The target was an acylphosphatase from Planctomycetota.

Target sequence: MEKTALKVIFSGRVQGVGFRYNVLSLAGGYRISGYVRNLRDGTVELFAQGDESETEAFINAVCRRMDRYIQDQYRTIVPVEPAIKDFRIKY

Starting antibody Fv, with each chain numbered sequentially: VH: QVQLVQSGAEVKKPGASVKVSCKASGYTYTYYKINWVRQAPGQGLEWIGVINTYKGNTWLDQKFKDRVTITVDKSTSTAYMELSSLRSEDTAVYYCARNSLRYDVLDYWGQGTLVTVSS VL: EIVLTQSPATLSLSPGERATLSCRASESDSNGRFKYLNWFQQKPGQPPKLLIHAVSYLASGVPSRFSGSGSGTDFTLTISSLEPEDFAVYFCQQSSMGLITFGGGTKVEIK

Folding the sequences together gives this model.
Amino acid sequence: MEKTALKVIFSGRVQGVGFRYNVLSLAGGYRISGYVRNLRDGTVELFAQGDESETEAFINAVCRRMDRYIQDQYRTIVPVEPAIKDFRIKY
Amino acid sequence: QVQLVQSGAEVKKPGASVKVSCKASGYTYTYYKINWVRQAPGQGLEWIGVINTYKGNTWLDQKFKDRVTITVDKSTSTAYMELSSLRSEDTAVYYCARNSLRYDVLDYWGQGTLVTVSS
Amino acid sequence: EIVLTQSPATLSLSPGERATLSCRASESDSNGRFKYLNWFQQKPGQPPKLLIHAVSYLASGVPSRFSGSGSGTDFTLTISSLEPEDFAVYFCQQSSMGLITFGGGTKVEIK
């Protein structure tokens, strides 16, 4: 079984607009685990892992839902974190 | 088959400008960013900047901020990099390269455009 | 700004030998936005070709004799048994918020 883990940094007007709660709401429809958090530089970090197609579909859904607020995004593959089993807002 | 095809070699005098094109095919253009990277003869790779082809915003390395303009024409899937106030040290091969959809990594590169700056 | 320092500058080896190439980052990203490193191969007259992304993941079509490892600020590309086509220049590369830095390169040449 090959899980894929992605980290995405969203920039733009992404804090203070309900971004993290929208991501959390979307996460319930996908077989993924991870977290979403605000970073001090005004960006939002999303870590998501699961089956490759599920993880990509989830991130794409976030991009579609929040399109008006996202100026740019930066994706990178990262190691799977087996200890993370749910999806939550991380502070 | 992903392709990035660049414009032909240029010979320029100091003080002039050059505009290099990069035409993409084989994929959905606005789902990827286009980067510009140069390589002086016998030297390493130097990142110039990137454009988000969907939103149109750019980021440039600080060294180039005052001299480089990166643009796109979505209708032709073509990116452009214009470098002004050319100096002899700008002599290099200029590459365009695409960010991977899944990763922030340069997965496909153009063939390169030699720009020679000489008096 | 993150500086990538590659060593050695030149590695003179014979086919069949093991090559070990080093890349050191001047710092890790304090916000956790940059954690991983990519490797490229470049032959004369050609654009760079992606070998490894995210430290250790082989790009499509890259032979298994190539491997990557490392963490923090220290990263390694290993070629377990050099083939004639592996004599080239190798670059490491990092990305943070779309800003990209390349190492200076390691030339692997035939002894």
């Amino acid at each position: 079984m090959e899980k894929t883990a992605l980290k995405v940094i969203f920039s733009g007007r992404v804090q203070g607009v309900g971004f993290r709660y929208n991501v959390l709401s979307l996460a319930g429809g996908y077989r993924i685990s991870g977290y979403v958090r605000n970073l001090r530089d005004g960006t939002v970090e999303l870590f998501a892992q699961g089956d490759e197609s599920e993880t990509e579909a989830f991130i794409n859904a976030v991009c579609r839902r929040m399109d008006r607020y996202i100026q740019d995004q930066y994706r990178t593959i990262v190691p799977v974190e087996p200890a993370i089993k749910d999806f939550r807002i991380k502070y | 088959q992903v392709q990035l095809v660049q414009s032909g070699a240029e010979v320029k005098k100091p003080g002039a400008s050059v505009k290099v094109s990069c035409k993409a095919s084989g994929y959905t253009y606005t789902y990827y960013k286009i980067n510009w990277v140069r390589q002086a003869p016998g030297q390493g790779l130097e990142w110039i900047g990137v454009i988000n082809t969907y939103k149109g915003n750019t980021w440039l390395d600080q060294k180039f901020k005052d001299r480089v303009t990166i643009t796109v024409d979505k209708s032709t899937s073509t990116a452009y990099m214009e470098l002004s106030s050319l100096r002899s040290e700008d002599t290099a091969v200029y590459y365009c390269a695409r960010n991977s959809l899944r990763y922030d990594v340069l997965d496909y590169w153009g063939q390169g455009t030699l720009v020679t700056v000489s008096s | 700004e993150i500086v990538l320092t590659q060593s050695p500058a030149t590695l003179s080896l014979s086919p069949g030998e093991r090559a070990t190439l080093s890349c050191r980052a001047s710092e890790s990203d304090s916000n956790g936005r940059f954690k991983y490193l990519n490797w490229f191969q470049q032959k004369p007259g050609q654009p760079p070709k992606l070998l490894i992304h995210a430290v250790s993941y082989l790009a499509s079509g890259v032979p298994s004799r190539f491997s990557g490892s490392g963490s923090g600020t220290d990263f390694t590309l290993t070629i377990s048994s050099l083939e004639p086509e592996d004599f080239a220049v190798y670059f490491c590369q990092q990305s943070s918020m779309g800003l990209i830095t390349f190492g200076g390169g390691t030339k692997v040449e035939i002894k």

All structures and outcomes described here came from computational predictions of the complex, and none was measured.

## Trial 1: heavy 59 and 102

With heavy W59I in CDR-H2 and heavy R102H in CDR-H3, the design ranked about level with its parent, the starting Fv, which was therefore retained. Heavy W59 had only grazed target D72 and Y74, and isoleucine still brushed Y74. Heavy R102 had rested against target E52 in a salt bridge, whereas histidine lay against another helical glutamate, E56, and hydrogen-bonded to it. One polar contact may have compensated for the other.

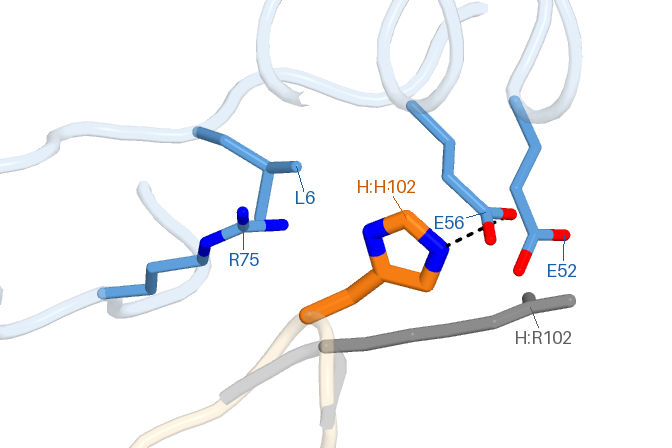
Heavy R102H is shown with the old side chain in gray, the new one in orange, and target L6, E52, E56 and R75 in blue. Each close-up shows one of several predicted models, with close polar atoms joined by dashes; the text goes by what most predictions agree on, which may be fewer bonds.

## Trial 2: heavy 103 and light 98

Heavy Y103I in CDR-H3, paired with light G98D in CDR-L3, ranked lower than the parent. Heavy Y103 had packed against I77 on a target strand, while light G98 lay at the fringe of target Y74. The variant could not be placed reliably, so its contacts were unknown. Losing the broad aromatic face or introducing a charge at the edge of the interface could each have been responsible.

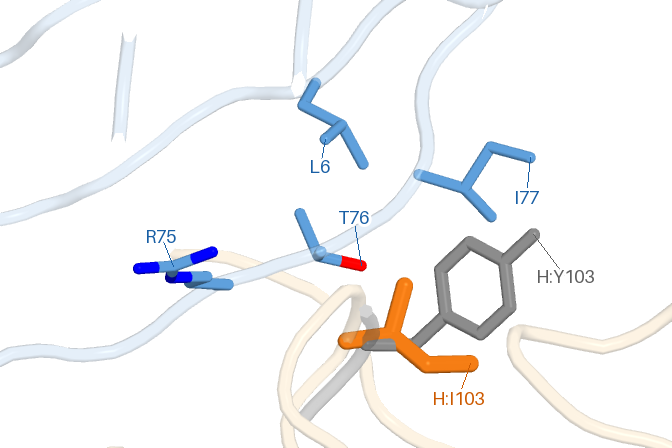
Heavy Y103I is shown with target L6, R75, T76 and I77.

## Trial 3: heavy 52 and light 57

The design carrying heavy N52Y in CDR-H2 and light Y57Q in CDR-L2 ranked lower. In the parent, heavy N52 hydrogen-bonded to target D72 and light Y57 leaned on target I77. No dependable binding arrangement was predicted after the swaps. Tyrosine may have been too bulky for the asparagine's place, and glutamine offered less nonpolar surface than the ring it replaced.

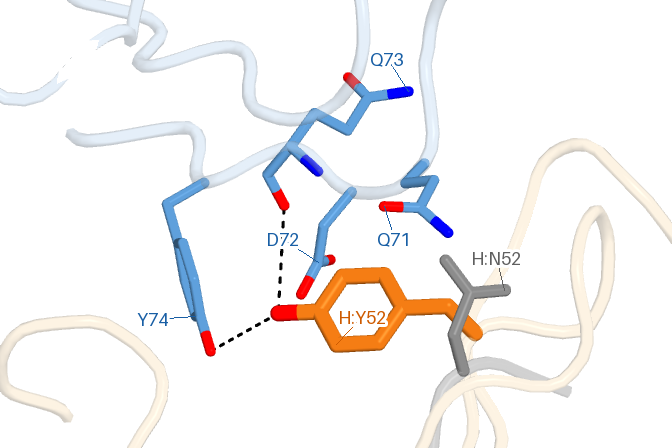
Heavy N52Y appears alongside target Q71, D72, Q73 and Y74.

## Trial 4: heavy 33 and 103

Combining heavy K33T in CDR-H1 with heavy Y103L lowered the ranking. Heavy K33 had formed a salt bridge with target D72 and a hydrogen bond to the backbone of target Q73. Threonine, short and neutral, was unlikely to reproduce these, although the variant's position was too uncertain to tell. Leucine, like isoleucine earlier, removed the heavy Y103 ring from beside target I77, but neither swap was tested alone.

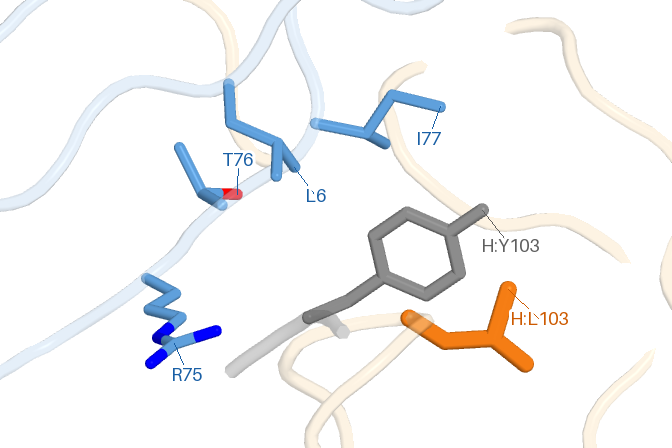
Heavy Y103L is laid onto the parent's pose, with target L6, R75, T76 and I77.

## Trial 5: heavy 54 and 59

Two CDR-H2 swaps, heavy Y54P and W59F, gave a design that ranked below the parent. Heavy Y54 had both lain against and hydrogen-bonded to D67 on a target helix, whereas heavy W59 was peripheral. The prediction yielded no trustworthy complex. Proline was the more plausible cause, since it lacks the ring and hydroxyl and constrains the loop backbone, but the phenylalanine could not be excluded.

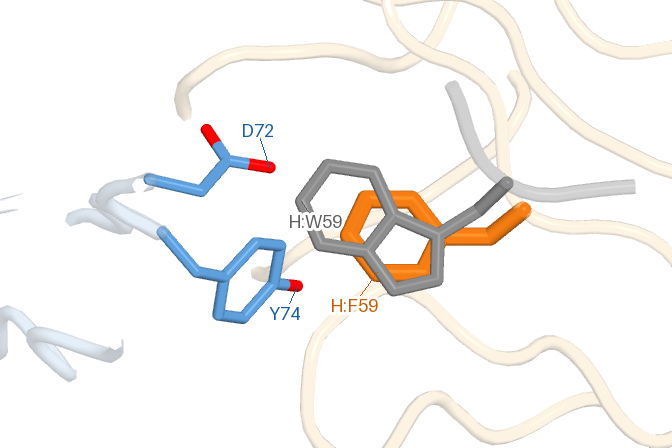
Heavy W59F is drawn with target D72 and Y74.

## Trial 6: heavy 52 and light 53

When heavy N52Y was joined by the framework swap light H53E, the design ranked lower. The swaps replaced a hydrogen-bond partner of target D72 and a histidine that sat against target I77, and the resulting orientation was uncertain. Besides any crowding by tyrosine, glutamate may have been costly, because a carboxylate gains little for shedding water beside an isoleucine.

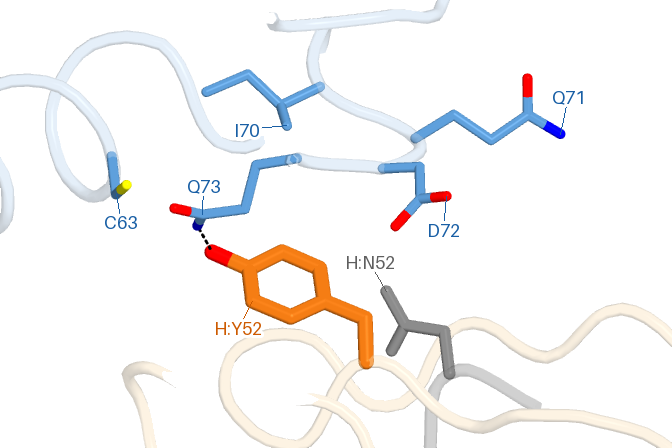
Heavy N52Y is shown with target C63, I70, Q71, D72 and Q73.

## Trial 7: light 31 and 57

Light N31Q in CDR-L1 and light Y57F together ranked lower than the parent. Light N31 had made only glancing contact with target D41, and phenylalanine preserved the ring with which light Y57 met target I77. Both swaps were conservative, adding a methylene and removing a hydroxyl, yet the variant had no reliable placement. The parent's contacts did not explain this result.

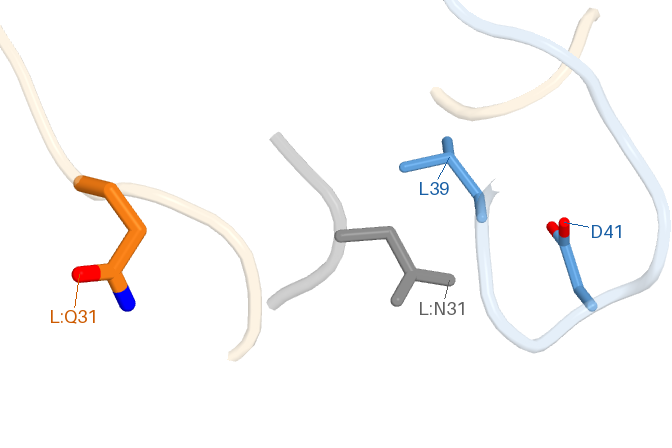
Light N31Q is superimposed on the parent's pose, with target L39 and D41.

## Trial 8: heavy 33 and light 98

A lower ranking followed heavy K33N and light G98L. Asparagine removed the positive charge that had paired with target D72, while leucine added bulk where glycine had skimmed target Y74. New contacts could not be assigned with confidence. The result agreed with a need for lysine at heavy 33, but also with a need for a small, flexible residue at light 98.

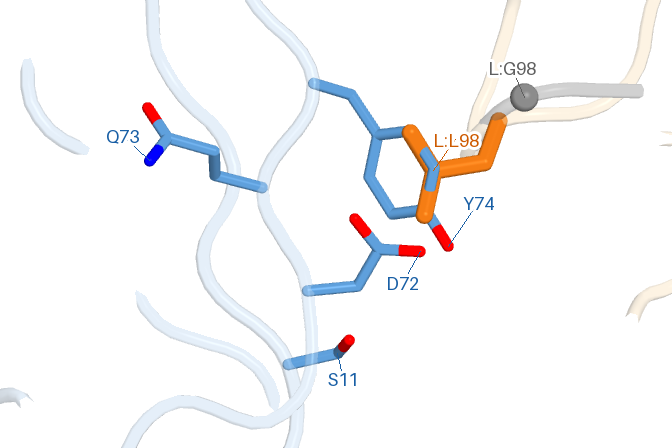
Light G98L is overlaid on the parent's pose, with target S11, D72, Q73 and Y74.

## Trial 9: heavy 57 and light 57

The variant with heavy N57I in CDR-H2 and light Y57W ranked lower. Heavy N57 had rested on target Q71 and hydrogen-bonded to both Q71 and D72, bonds that an isoleucine side chain cannot make. Tryptophan kept light 57 aromatic but may have fitted poorly beside target I77. The modelled complex was too uncertain to distinguish these explanations.

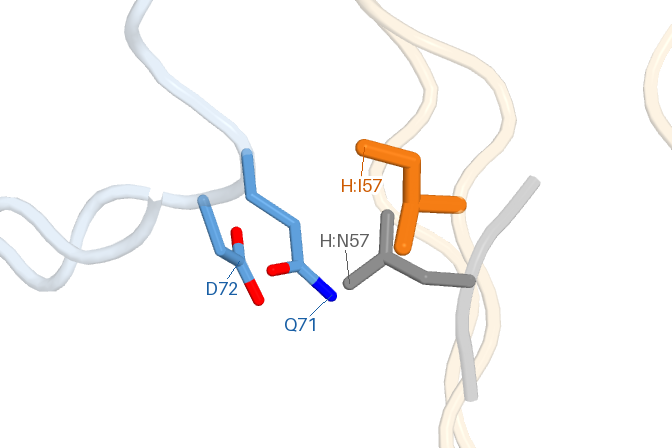
Heavy N57I appears with target Q71 and D72.

## Trial 10: heavy 33 and 57

Heavy K33F with heavy N57H ranked beneath the parent. Both original residues had engaged target D72, the lysine through a salt bridge and the asparagine through a hydrogen bond. No convincing arrangement emerged for the variant. Replacing both with rings probably disturbed the polar surroundings of that carboxylate, particularly as phenylalanine supplies neither a charge nor a side-chain donor.

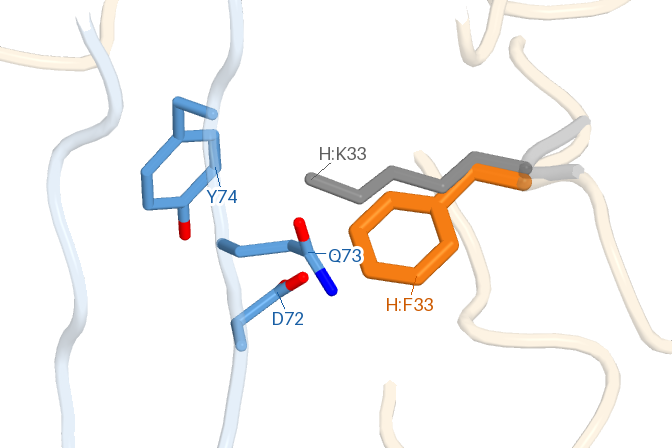
Heavy K33F is laid onto the parent's pose, with target D72, Q73 and Y74.

## Trial 11: heavy 52 and light 36

Pairing heavy N52Y with light Y36F in CDR-L1 produced a lower-ranking design. Light Y36 had scarcely reached target I77, whereas heavy N52 bonded directly to target D72, and the variant's contacts again remained unresolved. Heavy N52Y had now ranked lower with three different partners, which suggested, without isolating the effect, that the site suited a compact amide better than a large ring.

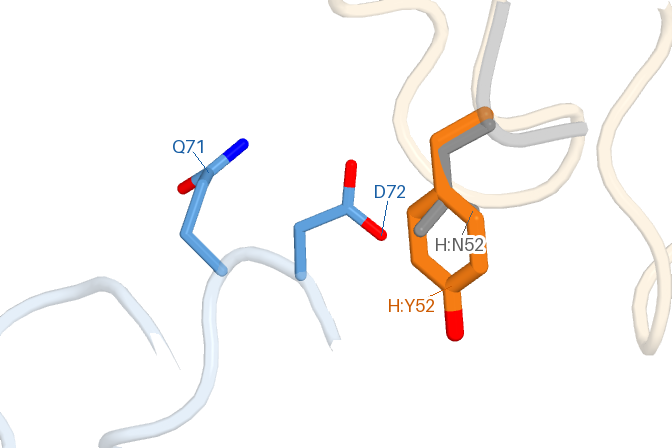
Heavy N52Y is superimposed on the parent's pose, with target Q71 and D72.

## Trial 12: heavy 59 and light 32

With heavy W59Y and the CDR-L1 swap light G32W, the design ranked far higher and became the new parent. Where heavy W59 had only skirted target D72 and Y74, tyrosine formed a hydrogen bond to D72. Its hydroxyl offered the carboxylate a donor that the isoleucine and phenylalanine tried earlier lacked, a plausible source of the gain.

Light G32 had lightly touched target K7, and the tryptophan made no persistent target contact. It could nevertheless have reshaped its loop: nearby light F34, not among the main starting contacts, lay against target K7, I9 and T76 in the new parent. The improvement could not be assigned to either swap alone, and both were carried forward.

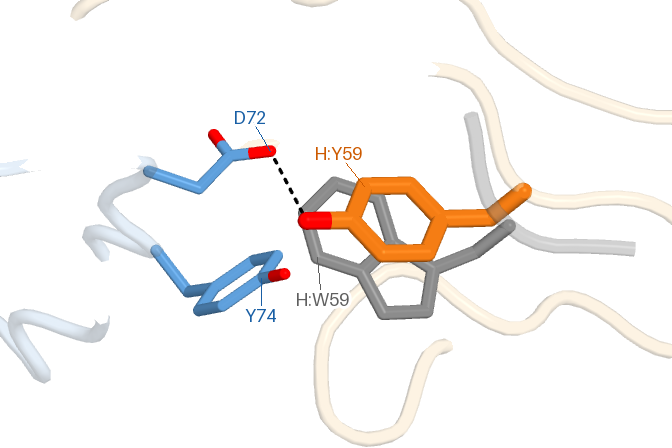
Heavy W59Y is shown with target D72 and Y74.

## Trial 13: heavy 57 and light 34

Heavy N57Q and the CDR-L1 swap light F34Y ranked lower than the new parent. Glutamine stayed against target Q71 but lost the hydrogen bond to D72, perhaps because its extra methylene displaced the amide. Light F34 had covered target K7, I9 and T76, whereas tyrosine held no lasting contact, suggesting that a hydroxyl was poorly accommodated there. Packing was also lost elsewhere, between heavy R102 and target E52 and between light Y57 and target I77.

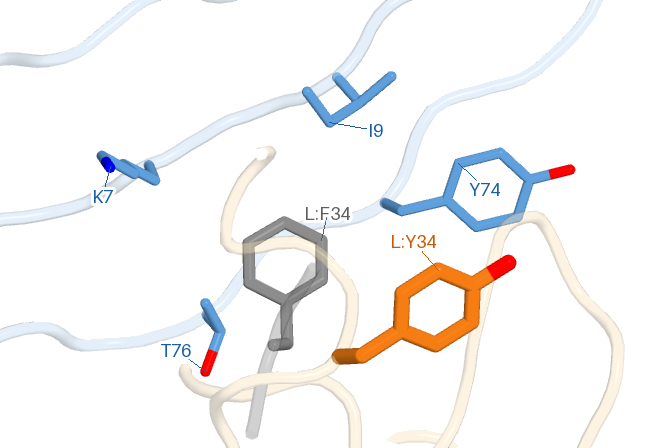
Light F34Y is drawn with target K7, I9, Y74 and T76.

## Trial 14: heavy 101 and 104

The CDR-H3 swaps heavy L101E and D104S ranked higher, and both passed into the parent. Heavy 101 touched target R75 only marginally before and after. Heavy D104 had made a backbone-to-backbone hydrogen bond with R75, and serine also bonded to that residue's backbone. A small, neutral side chain may have suited this stretch of strand better, but the contacts changed too little to explain the gain or to apportion it.

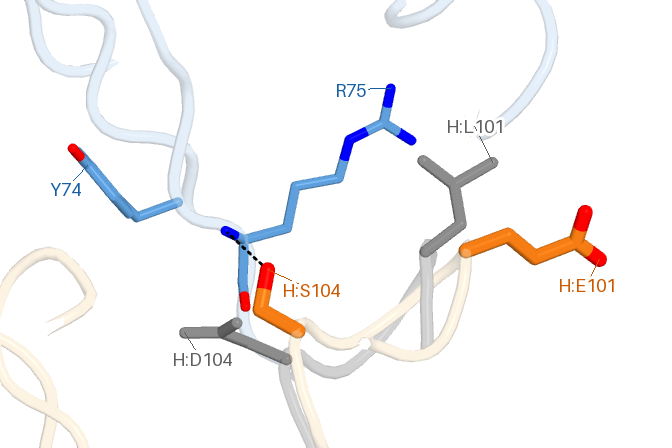
Heavy D104S and L101E appear with target Y74 and R75.

## Trial 15: heavy 30 and light 96

Adding heavy T30M in CDR-H1 and light S96N in CDR-L3 moved the design higher in rank, and it replaced the parent. Neither position contacted the target consistently, with either the old or the new side chain. An indirect effect on loop conformation was possible, but the contacts offered no explanation.

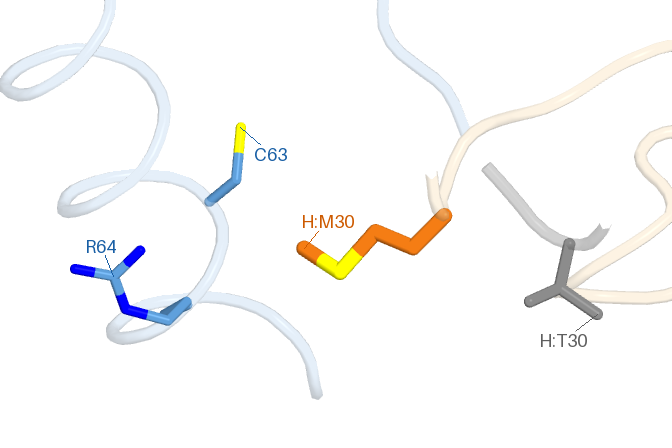
Heavy T30M is shown with target C63 and R64, with the old binder laid onto the new pose.

## Trial 16: light 33 and 34

Light R33Y and F34Y, neighbours in CDR-L1, left the ranking essentially unchanged, and the parent was kept. Light R33 had met target I9 and D41 in the starting design, but had no stable contact in this parent, and tyrosine gained none. Light F34 had spanned target K7, I9, Y74 and T76, whereas tyrosine retained only I9. Light F34Y thus reduced packing in both of its trials, although here the ranking did not reflect the loss.

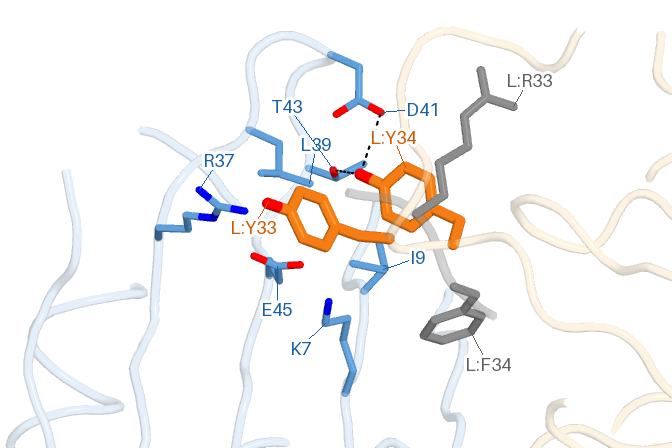
Light F34Y and R33Y are shown with target K7, I9, R37, L39, D41, T43 and E45.

## The resulting design

The best design overall came from trial 15 and carried heavy T30M, W59Y, L101E and D104S with light G32W and S96N. It ranked far higher than the starting Fv, and its interface was predicted with confidence.

Final sequence: VH: QVQLVQSGAEVKKPGASVKVSCKASGYTYMYYKINWVRQAPGQGLEWIGVINTYKGNTYLDQKFKDRVTITVDKSTSTAYMELSSLRSEDTAVYYCARNSERYSVLDYWGQGTLVTVSS VL: EIVLTQSPATLSLSPGERATLSCRASESDSNWRFKYLNWFQQKPGQPPKLLIHAVSYLASGVPSRFSGSGSGTDFTLTISSLEPEDFAVYFCQQSNMGLITFGGGTKVEIK

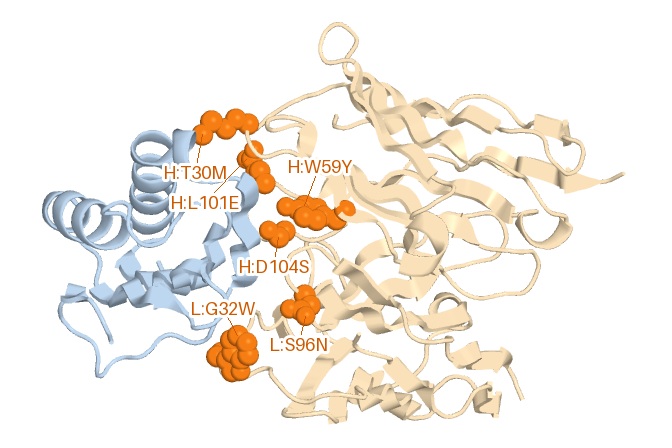
The whole final complex is shown with the target in pale blue, the binder in pale orange, and side chains that differ from the start as orange spheres.

The predictions favored a binder that surrounded target D72 with a positive charge and hydrogen-bond donors: lysine at heavy 33, compact asparagines at heavy 52 and 57, and tyrosine at heavy 59. Target D67 was met in a similar way, by tyrosines at heavy 31 and 54 and lysine at heavy 55. Heavy R102 paired with target E52 and E56, although histidine appeared tolerable there, and the small, polar heavy S104 bonded to the backbone of target R75. Heavy E101 lay near the like charge of target E56, so its retention did not show that an acid was preferred.

Along the target's strands, the favored side chains were aromatic or otherwise nonpolar. Heavy Y103 and light Y57 lay against target I77, while light F34 and M97 covered target I9 and Y74.

Because swaps were always paired, the changes to avoid remained inferences. The predictions disfavored designs that removed the charge at heavy 33, enlarged or replaced the asparagines at heavy 52 and 57, put proline at heavy 54, or altered the rings around target I77. They most favored keeping those contacts while giving target D72 an additional donor.